# A nanobody against a Pseudonocardia anti-anti-sigma factor

The starting design was a 121-residue nanobody set against a largely helical face of an anti-anti-sigma factor from Pseudonocardia sp. MH-G8.

Target sequence: MSSTHVGDAVVVSLTGVVDMLTAPRLLPAVDDCVTDGRCTLLAVDLRQVTFLASAGLVALMDVREFAEGRGLPFRVVTGDNRRVLRPFEITGIGRAVTVCGSMSEALSAPGRSGS

Starting nanobody: QVQLQESGGGLEQPGGSLRLSCATSGVPLSRLFVGWYRQAPGKQRELVATFLSPDFAQYADFVEGRFTISRDNAKNTVYLQMNGLRPEDTAVYYCHALRLKSRRYGYDNYWGQGTQVTVSS

Modelled complex:
């Protein structure tokens, strides 16, 4: 798990297996990045995820609620990663979060101010 | 409070089968996200199988169709049917349950004590 700033956006990237051993770190990492800076957009990048378990889905929903509470636009970047898209389809979470096919799409989406 | 107790481990030959059971208590199994993890000596604990939804199971790639997770909500029991066992499947197998907290964020994790599976080389 890593994080970076792209202008006034915060991008948190996950790699590998996202399960109960790894997913609990997501919301704290997001909170740290958002609280430490002036952030107008939050993106979580799942393009390098190889396995997304239910704990990972719960963590994404927690991030969504965190972002909504702050009025912060939230995007999930999947590309064509079937390891993420299939769990999204099965659970319906794709209707609960904004899914983007590329980082360019996520960073250029409506809802960012002053960029 | 959720309690988990695994059973059904043992010694098998390559190609053999074992059925692991996990008895759950404290909260109805229907209210839990459950799965199986394993830990070989000197290695990190790793996911084996879990339910993504009540009707859909996920498996780690190394399972290669050999294991099946199932559940019986009336008996509060989760199962792992392990077929085609290999020496590299040797590990302590742990039942895991995730319960969403009633608070705004987070969840509670629960682990059983583990059951040893040994596959002779």
């Amino acid at each position: 798990m890593s994080s970076t700033h792209v202008g006034d956006a915060v991008v948190v990237s996950l790699t590998g297996v996202v399960d109960m051993l790894t997913a609990p770190r997501l919301l704290p990492a997001v909170d740290d990045c958002v609280t430490d800076g002036r952030c107008t957009l939050l993106a979580v990048d799942l393009r390098q995820v190889t396995f997304l378990a239910s704990a990972g889905l719960v963590a994404l929903m927690d991030v969504r609620e965190f972002a909504e509470g702050r009025g912060l636009p939230f995007r999930v970047v999947t590309g064509d990663n079937r390891r993420v898209l299939r769990p999204f389809e099965i659970t319906g979470i794709g209707r609960a979060v904004t899914v983007c096919g590329s980082m360019s799409e996520a960073l250029s989406a409506p809802g960012r101010s002053g960029s | 409070q959720v309690q988990l107790q695994e059973s059904g481990g043992g010694l098998e030959q390559p190609g053999g089968s074992l059925r692991l059971s996990c008895a759950t208590s404290g909260v109805p199994l229907s209210r839990l996200f459950v799965g199986w993890y394993r830990q070989a000596p000197g290695k990190q604990r790793e996911l084996v199988a879990t339910f993504l939804s009540p009707d859909f199971a996920q498996y780690a790639d190394f399972v290669e169709g050999r294991f099946t997770i199932s559940r019986d909500n009336a008996k509060n029991t989760v199962y792992l049917q392990m077929n085609g066992l290999r020496p590299e499947d040797t590990a302590v197998y742990y039942c895991h349950a995730l319960r969403l907290k009633s608070r705004r964020y987070g969840y509670d994790n629960y682990w059983g004590q583990g059951t040893q599976v040994t596959v002779s080389s």

Numbering runs sequentially along each chain and follows no antibody scheme. All structures and binding effects here were predicted by a model, and none is an experimental finding.

The binder's CDR3 lay across target M20, A55, V58 and D62, while CDR2 met target L57, P87, I90 and T91. Framework Y37 and W111 rested on target L21, and binder D61 formed a salt bridge with target R83. Each trial changed the binder in the best design so far, called the incumbent.

## The CDR2 edge and CDR3

Trial 1 changed S to E at position 53 and N to D at position 109. The serine had grazed target I90, and the asparagine had rested on target M20. The predicted verdict was a much improved binder, which became the incumbent. Binder E53 packed against I90, D109 stayed on M20, and binder Y107 gained hydrogen bonds to the target backbone at A55 and A59. Glutamate's longer reach may have helped, but neither change was tested alone.

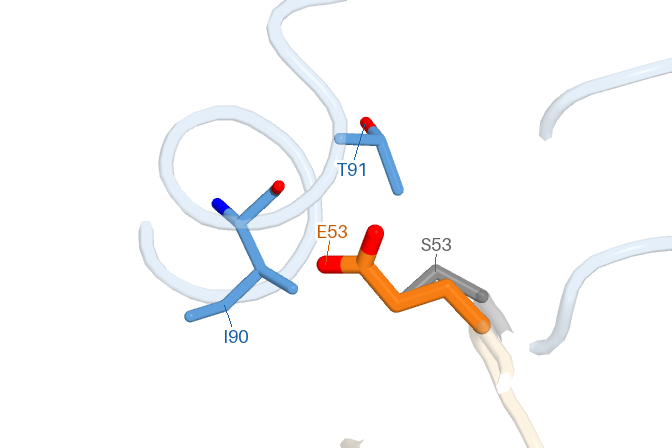
S to E at position 53 near target I90 and T91, with the old side chain gray, the new one orange and target residues blue. Dashes in these pictures mark polar contacts in a single prediction; some don't hold up in repeat predictions, and the text doesn't count them.

Trial 2 changed G to E at position 106 and D to Y at position 109. The glycine's backbone had hydrogen-bonded to target D62, and the aspartate had touched target M20. By the model's reckoning, the variant bound far more weakly than the incumbent. Neither new residue kept a steady contact. Any side chain at 106 may disturb the loop's shape, though the tyrosine could share the blame.

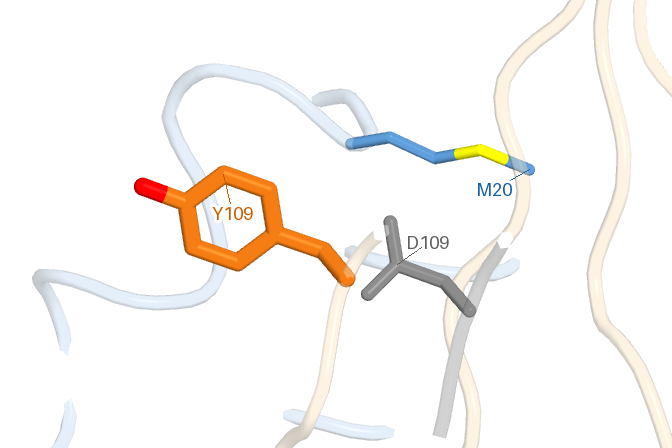
D to Y at position 109 near target M20.

Trial 3 changed L to V at position 98, where leucine had packed against target A55. The model expected binding to fall steeply. It could not place the variant reliably on the target. Valine, shorter and branched near the backbone, probably filled this space poorly.

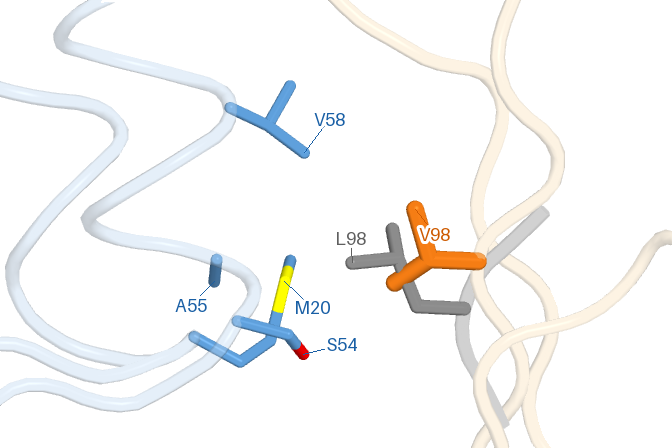
L to V at position 98 near target M20, S54, A55 and V58.

Trial 4 changed F to Q at position 33 and Y to F at position 107. The phenylalanine had touched target S54. The tyrosine had covered target M20, P24, A55 and V58, besides making its backbone hydrogen bonds. The binder bearing both was predicted to perform like the incumbent, which stayed. Binder Q33 hydrogen-bonded to S54, and F107 kept the packing and added target A23 and A59. The hydroxyl seemed dispensable, unless the glutamine compensated for it.

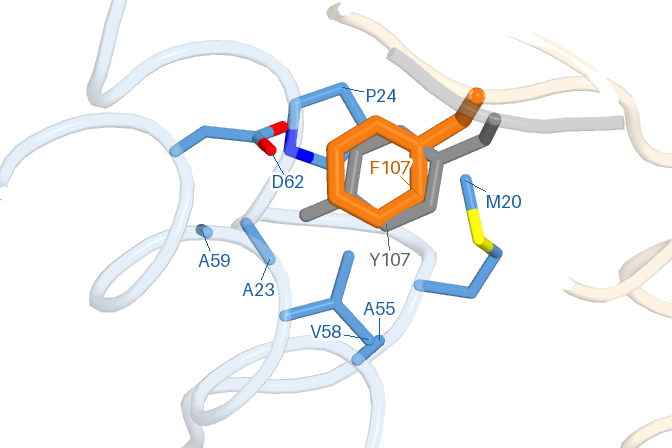
Y to F at position 107 among target M20, A23, P24, A55, V58, A59 and D62.

Trial 5 paired G to N at position 106, the backbone link to target D62, with Y to F at position 107, the ring over target A55. The pair was flagged for a possible large loss of predicted affinity. Binder F107 still packed broadly, but N106 lost the link. Since phenylalanine had been tolerated in trial 4, removing the glycine was the likelier cause.

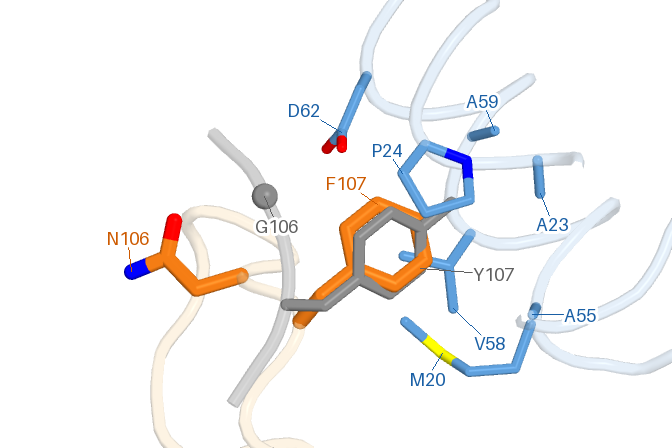
G to N at position 106 and Y to F at position 107 near target M20, P24, A55, V58 and D62.

## Contacts across CDR2 and CDR3

Trial 6 changed Q to V at position 58 and Y to W at position 105. The glutamine had packed on target F51 and hydrogen-bonded to the backbone of target L52. The tyrosine had lain against target L27, D62, E65 and F66. The modeled complex suggested much looser binding, and its arrangement was uncertain. Valine's side chain cannot hydrogen-bond and tryptophan may have been too bulky, but their effects were not separated.

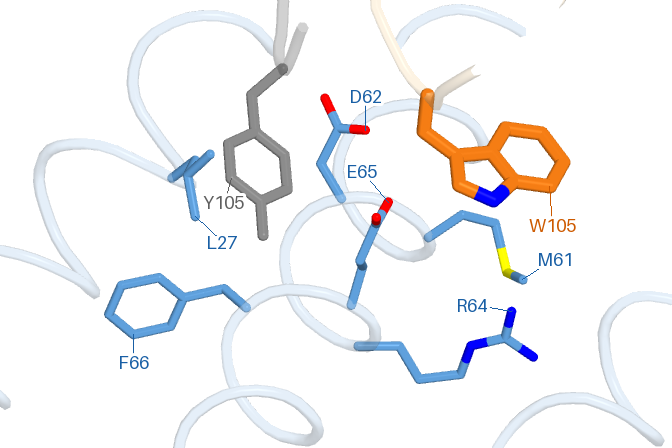
Y to W at position 105, laid onto the earlier design's pose, near target L27, D62, E65 and F66.

Trial 7 changed E to M at position 53, beside target I90. The computed verdict was an impaired binder. Methionine touched target T91 instead, and binder Y107 lost its hydrogen bonds to target A55 and A59. This edge may suit a long side chain with a polar tip better than a wholly nonpolar one.

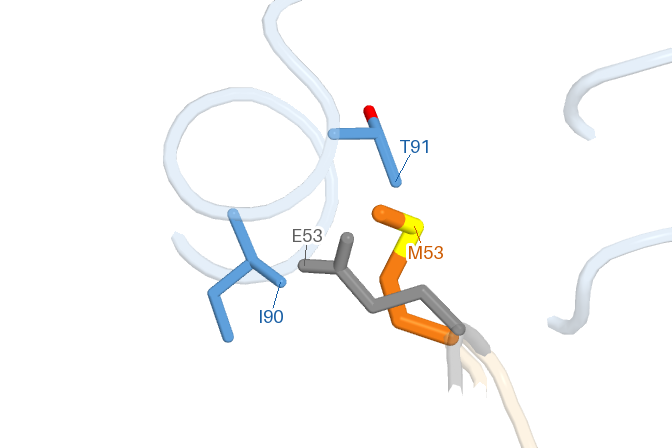
E to M at position 53 near target I90 and T91.

Trial 8 changed D to P at position 109, which had rested on target M20. The model reckoned the variant a weaker binder than the incumbent. Proline only brushed M20, and binder Y107 stopped packing on target M20 and A55. Its rigid ring probably shifted CDR3, a cost that new framework contacts did not cover.

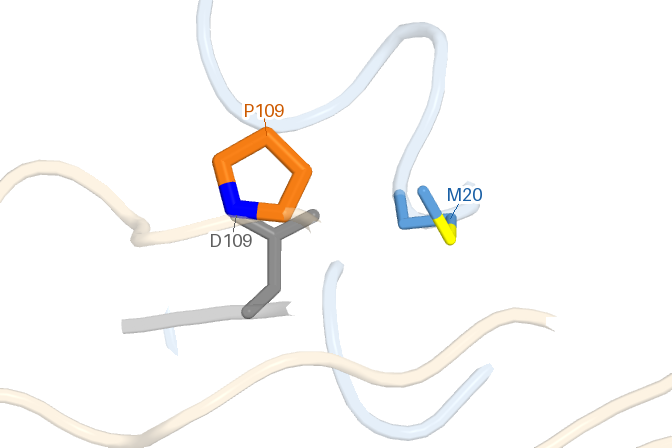
D to P at position 109 near target M20.

Trial 9 changed Y to I at position 107, whose ring had spanned target M20, P24, A55 and V58. Binding was expected to drop sharply. Isoleucine reached only M20 and P24 and made no hydrogen bonds. Set beside trial 4, this suggested that the patch needed a broad, flat ring more than mere hydrophobicity.

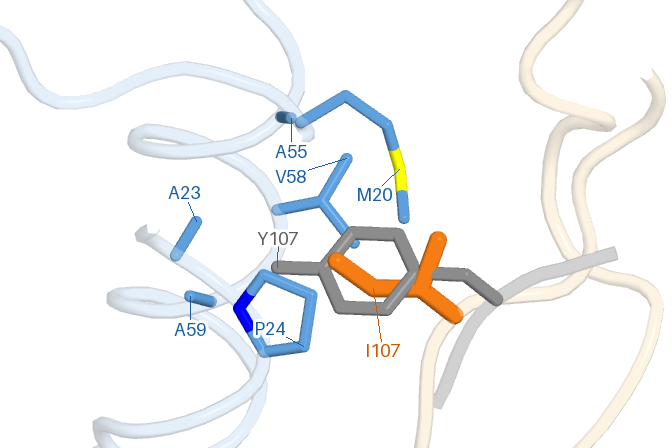
Y to I at position 107 among target M20, A23, P24, A55, V58 and A59.

Trial 10 changed E to V at position 53, which had touched target I90, and Q to V at position 58, which had engaged target F51 and L52. In the prediction, this binder badly underperformed the incumbent. No dependable binding geometry emerged. The echo of trial 6 cast suspicion on losing the glutamine's hydrogen bond, although that change was never made alone.

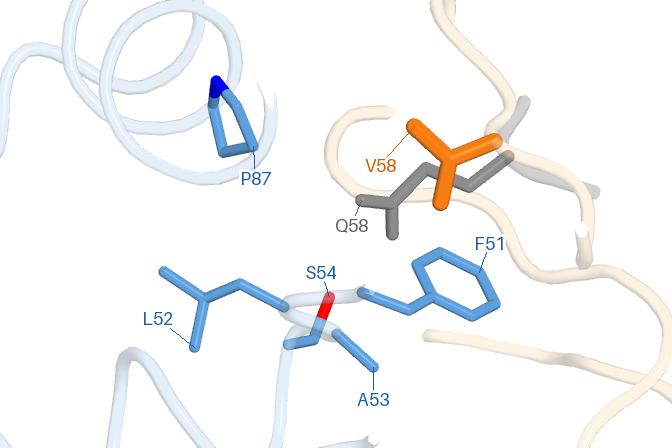
Q to V at position 58 near target F51, L52, A53, S54 and P87.

Trial 11 changed L to F at position 52 and L to V at position 98. The first leucine had nestled among target S54, L57, P87, I90 and T91, and the second had met target A55. The model flagged a possible severe affinity loss and found no convincing pose. Valine at 98 had done as much alone, so little was learned about the phenylalanine.

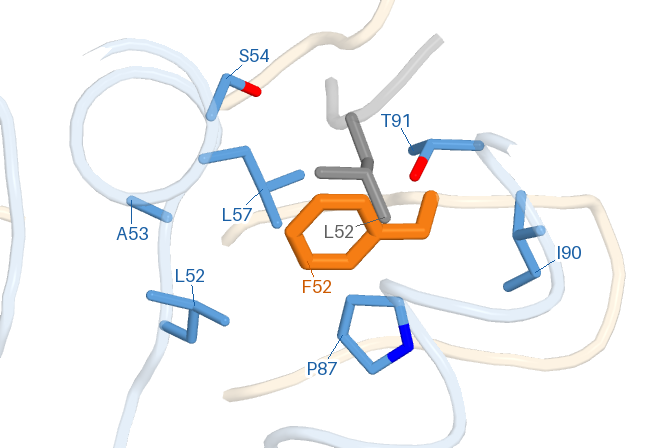
L to F at position 52 among target S54, L57, P87, I90 and T91.

## Around target V58 and E65

Trial 12 changed L to I at position 100, which had skimmed target V58, and S to T at position 102, which had no lasting contact. The modeled complex suggested tighter binding, and the variant became the incumbent. Neither new residue held the target steadily, but binder K101 between them now packed on V58 and formed a salt bridge with target D62. The changes may have acted indirectly, by reshaping the loop.

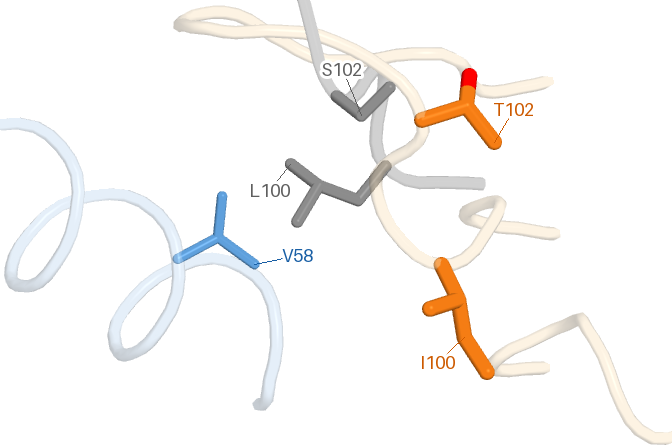
L to I at position 100 and S to T at position 102 near target V58.

Trial 13 changed F to S at position 51 and Y to F at position 105. The phenylalanine's backbone had hydrogen-bonded to target S54. The tyrosine had packed on target L27, D62 and E65 and hydrogen-bonded to the backbone of target F66. The predicted verdict was a greatly impaired binder, with no trustworthy placement. Losing either the hydroxyl or a ring that may have supported CDR2 could explain it.

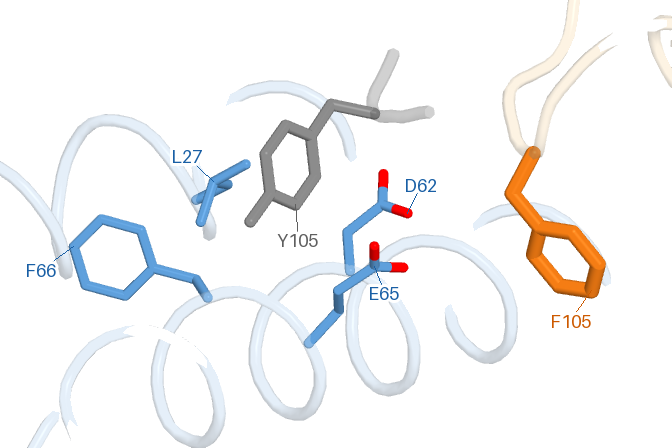
Y to F at position 105, laid onto the earlier design's pose, near target L27, D62, E65 and F66.

Trial 14 changed F to W at position 33, against target S54, and Y to F at position 107, over target M20, P24, A55 and V58. By the model's estimate, the variant bound more weakly than the incumbent. Binder F107 packed as in trial 4, while W33 extended to V58 and binder K101 lost contact with it. Tryptophan may have crowded the loop, though it was not tested alone.

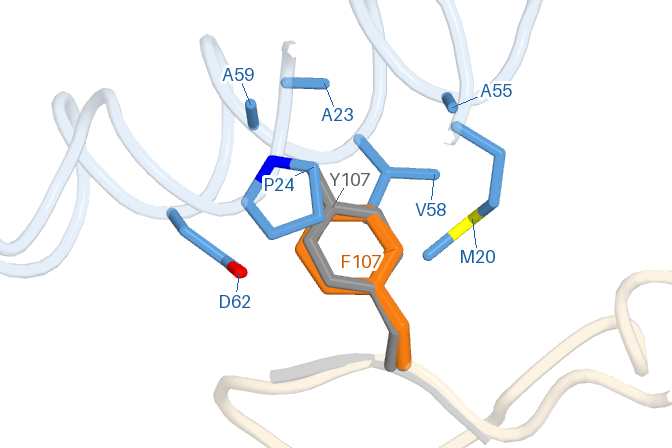
Y to F at position 107 among target M20, A23, P24, A55, V58, A59 and D62.

Trial 15 changed E to K at position 53, then touching target I90 and T91, and R to L at position 104, which had formed a salt bridge with target E65. The model expected binding to hold, and the incumbent stayed. Binder K53 packed on I90 and L104 on E65. Unless the effects canceled, neither the sign of the charge at 53 nor that salt bridge mattered much.

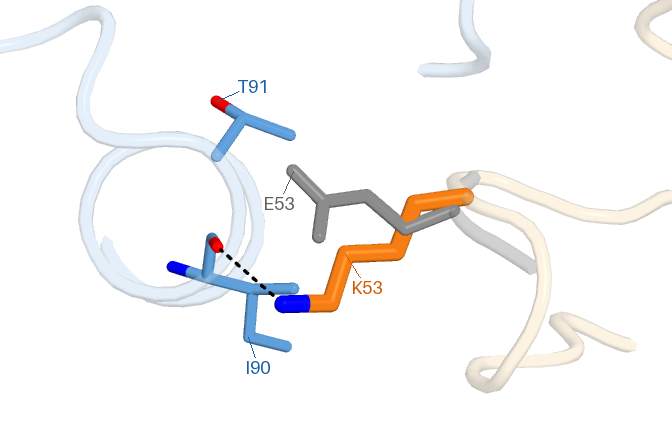
E to K at position 53 near target I90 and T91.

## The patch at target A55

Trial 16 changed L to F at position 98, where leucine had touched only target A55. This binder was predicted to outperform the incumbent and replaced it. The ring reached target M20, S54, A55 and V58, although binder K101 lost its packing and salt bridge. Fuller coverage of this mostly nonpolar surface probably outweighed those losses.

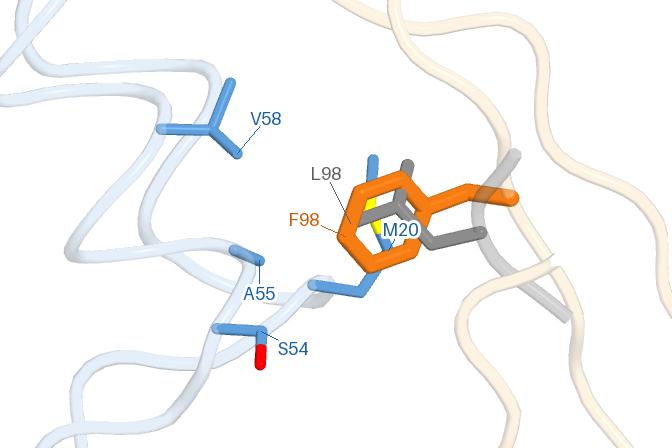
L to F at position 98 among target M20, S54, A55 and V58.

Trial 17 changed E to G at position 53, beside target I90, and F to I at position 98, on the patch around target A55. The pair was flagged for a possible large drop in computed affinity. Glycine made no steady contact, isoleucine reached only A55, and binder F51 and L52 lost their backbone hydrogen bonds to target S54. Both changes removed packing, and either could have been responsible.

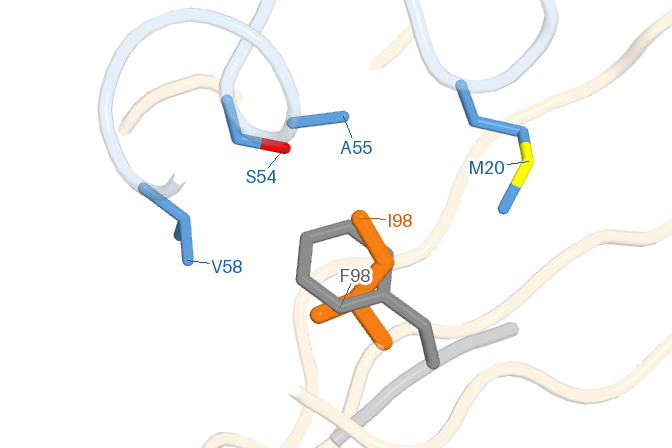
F to I at position 98 among target M20, S54, A55 and V58.

## The whole interface

The best design came from trial 16 and carried E53, F98, I100, T102 and D109. It was predicted to bind far better than the start, with a confidently modeled interface.

Final nanobody: QVQLQESGGGLEQPGGSLRLSCATSGVPLSRLFVGWYRQAPGKQRELVATFLEPDFAQYADFVEGRFTISRDNAKNTVYLQMNGLRPEDTAVYYCHAFRIKTRRYGYDDYWGQGTQVTVSS

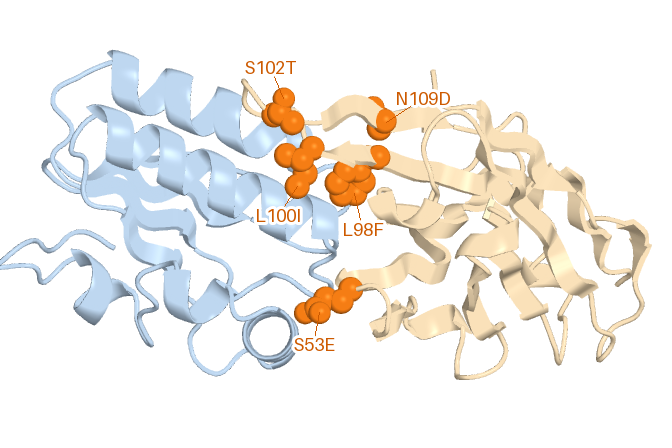
The final complex, with the target pale blue, the binder pale orange and side chains that differ from the start as orange spheres.

The predictions favored aromatic rings at binder positions 98 and 107, covering target M20, A55 and V58. They also favored glycine at 106 beside target D62, a long side chain with a charged tip at 53 against target I90, and aspartate at 109 over proline or tyrosine. Binder I100 and T102 helped as a pair. On less direct evidence, binder F51, L52, Q58 and Y105 were best kept, along with the untested framework contacts to target L21 and R83.

The clearest things to avoid were valine or isoleucine in place of the central rings, any side chain at 106, and a wholly nonpolar residue at 53.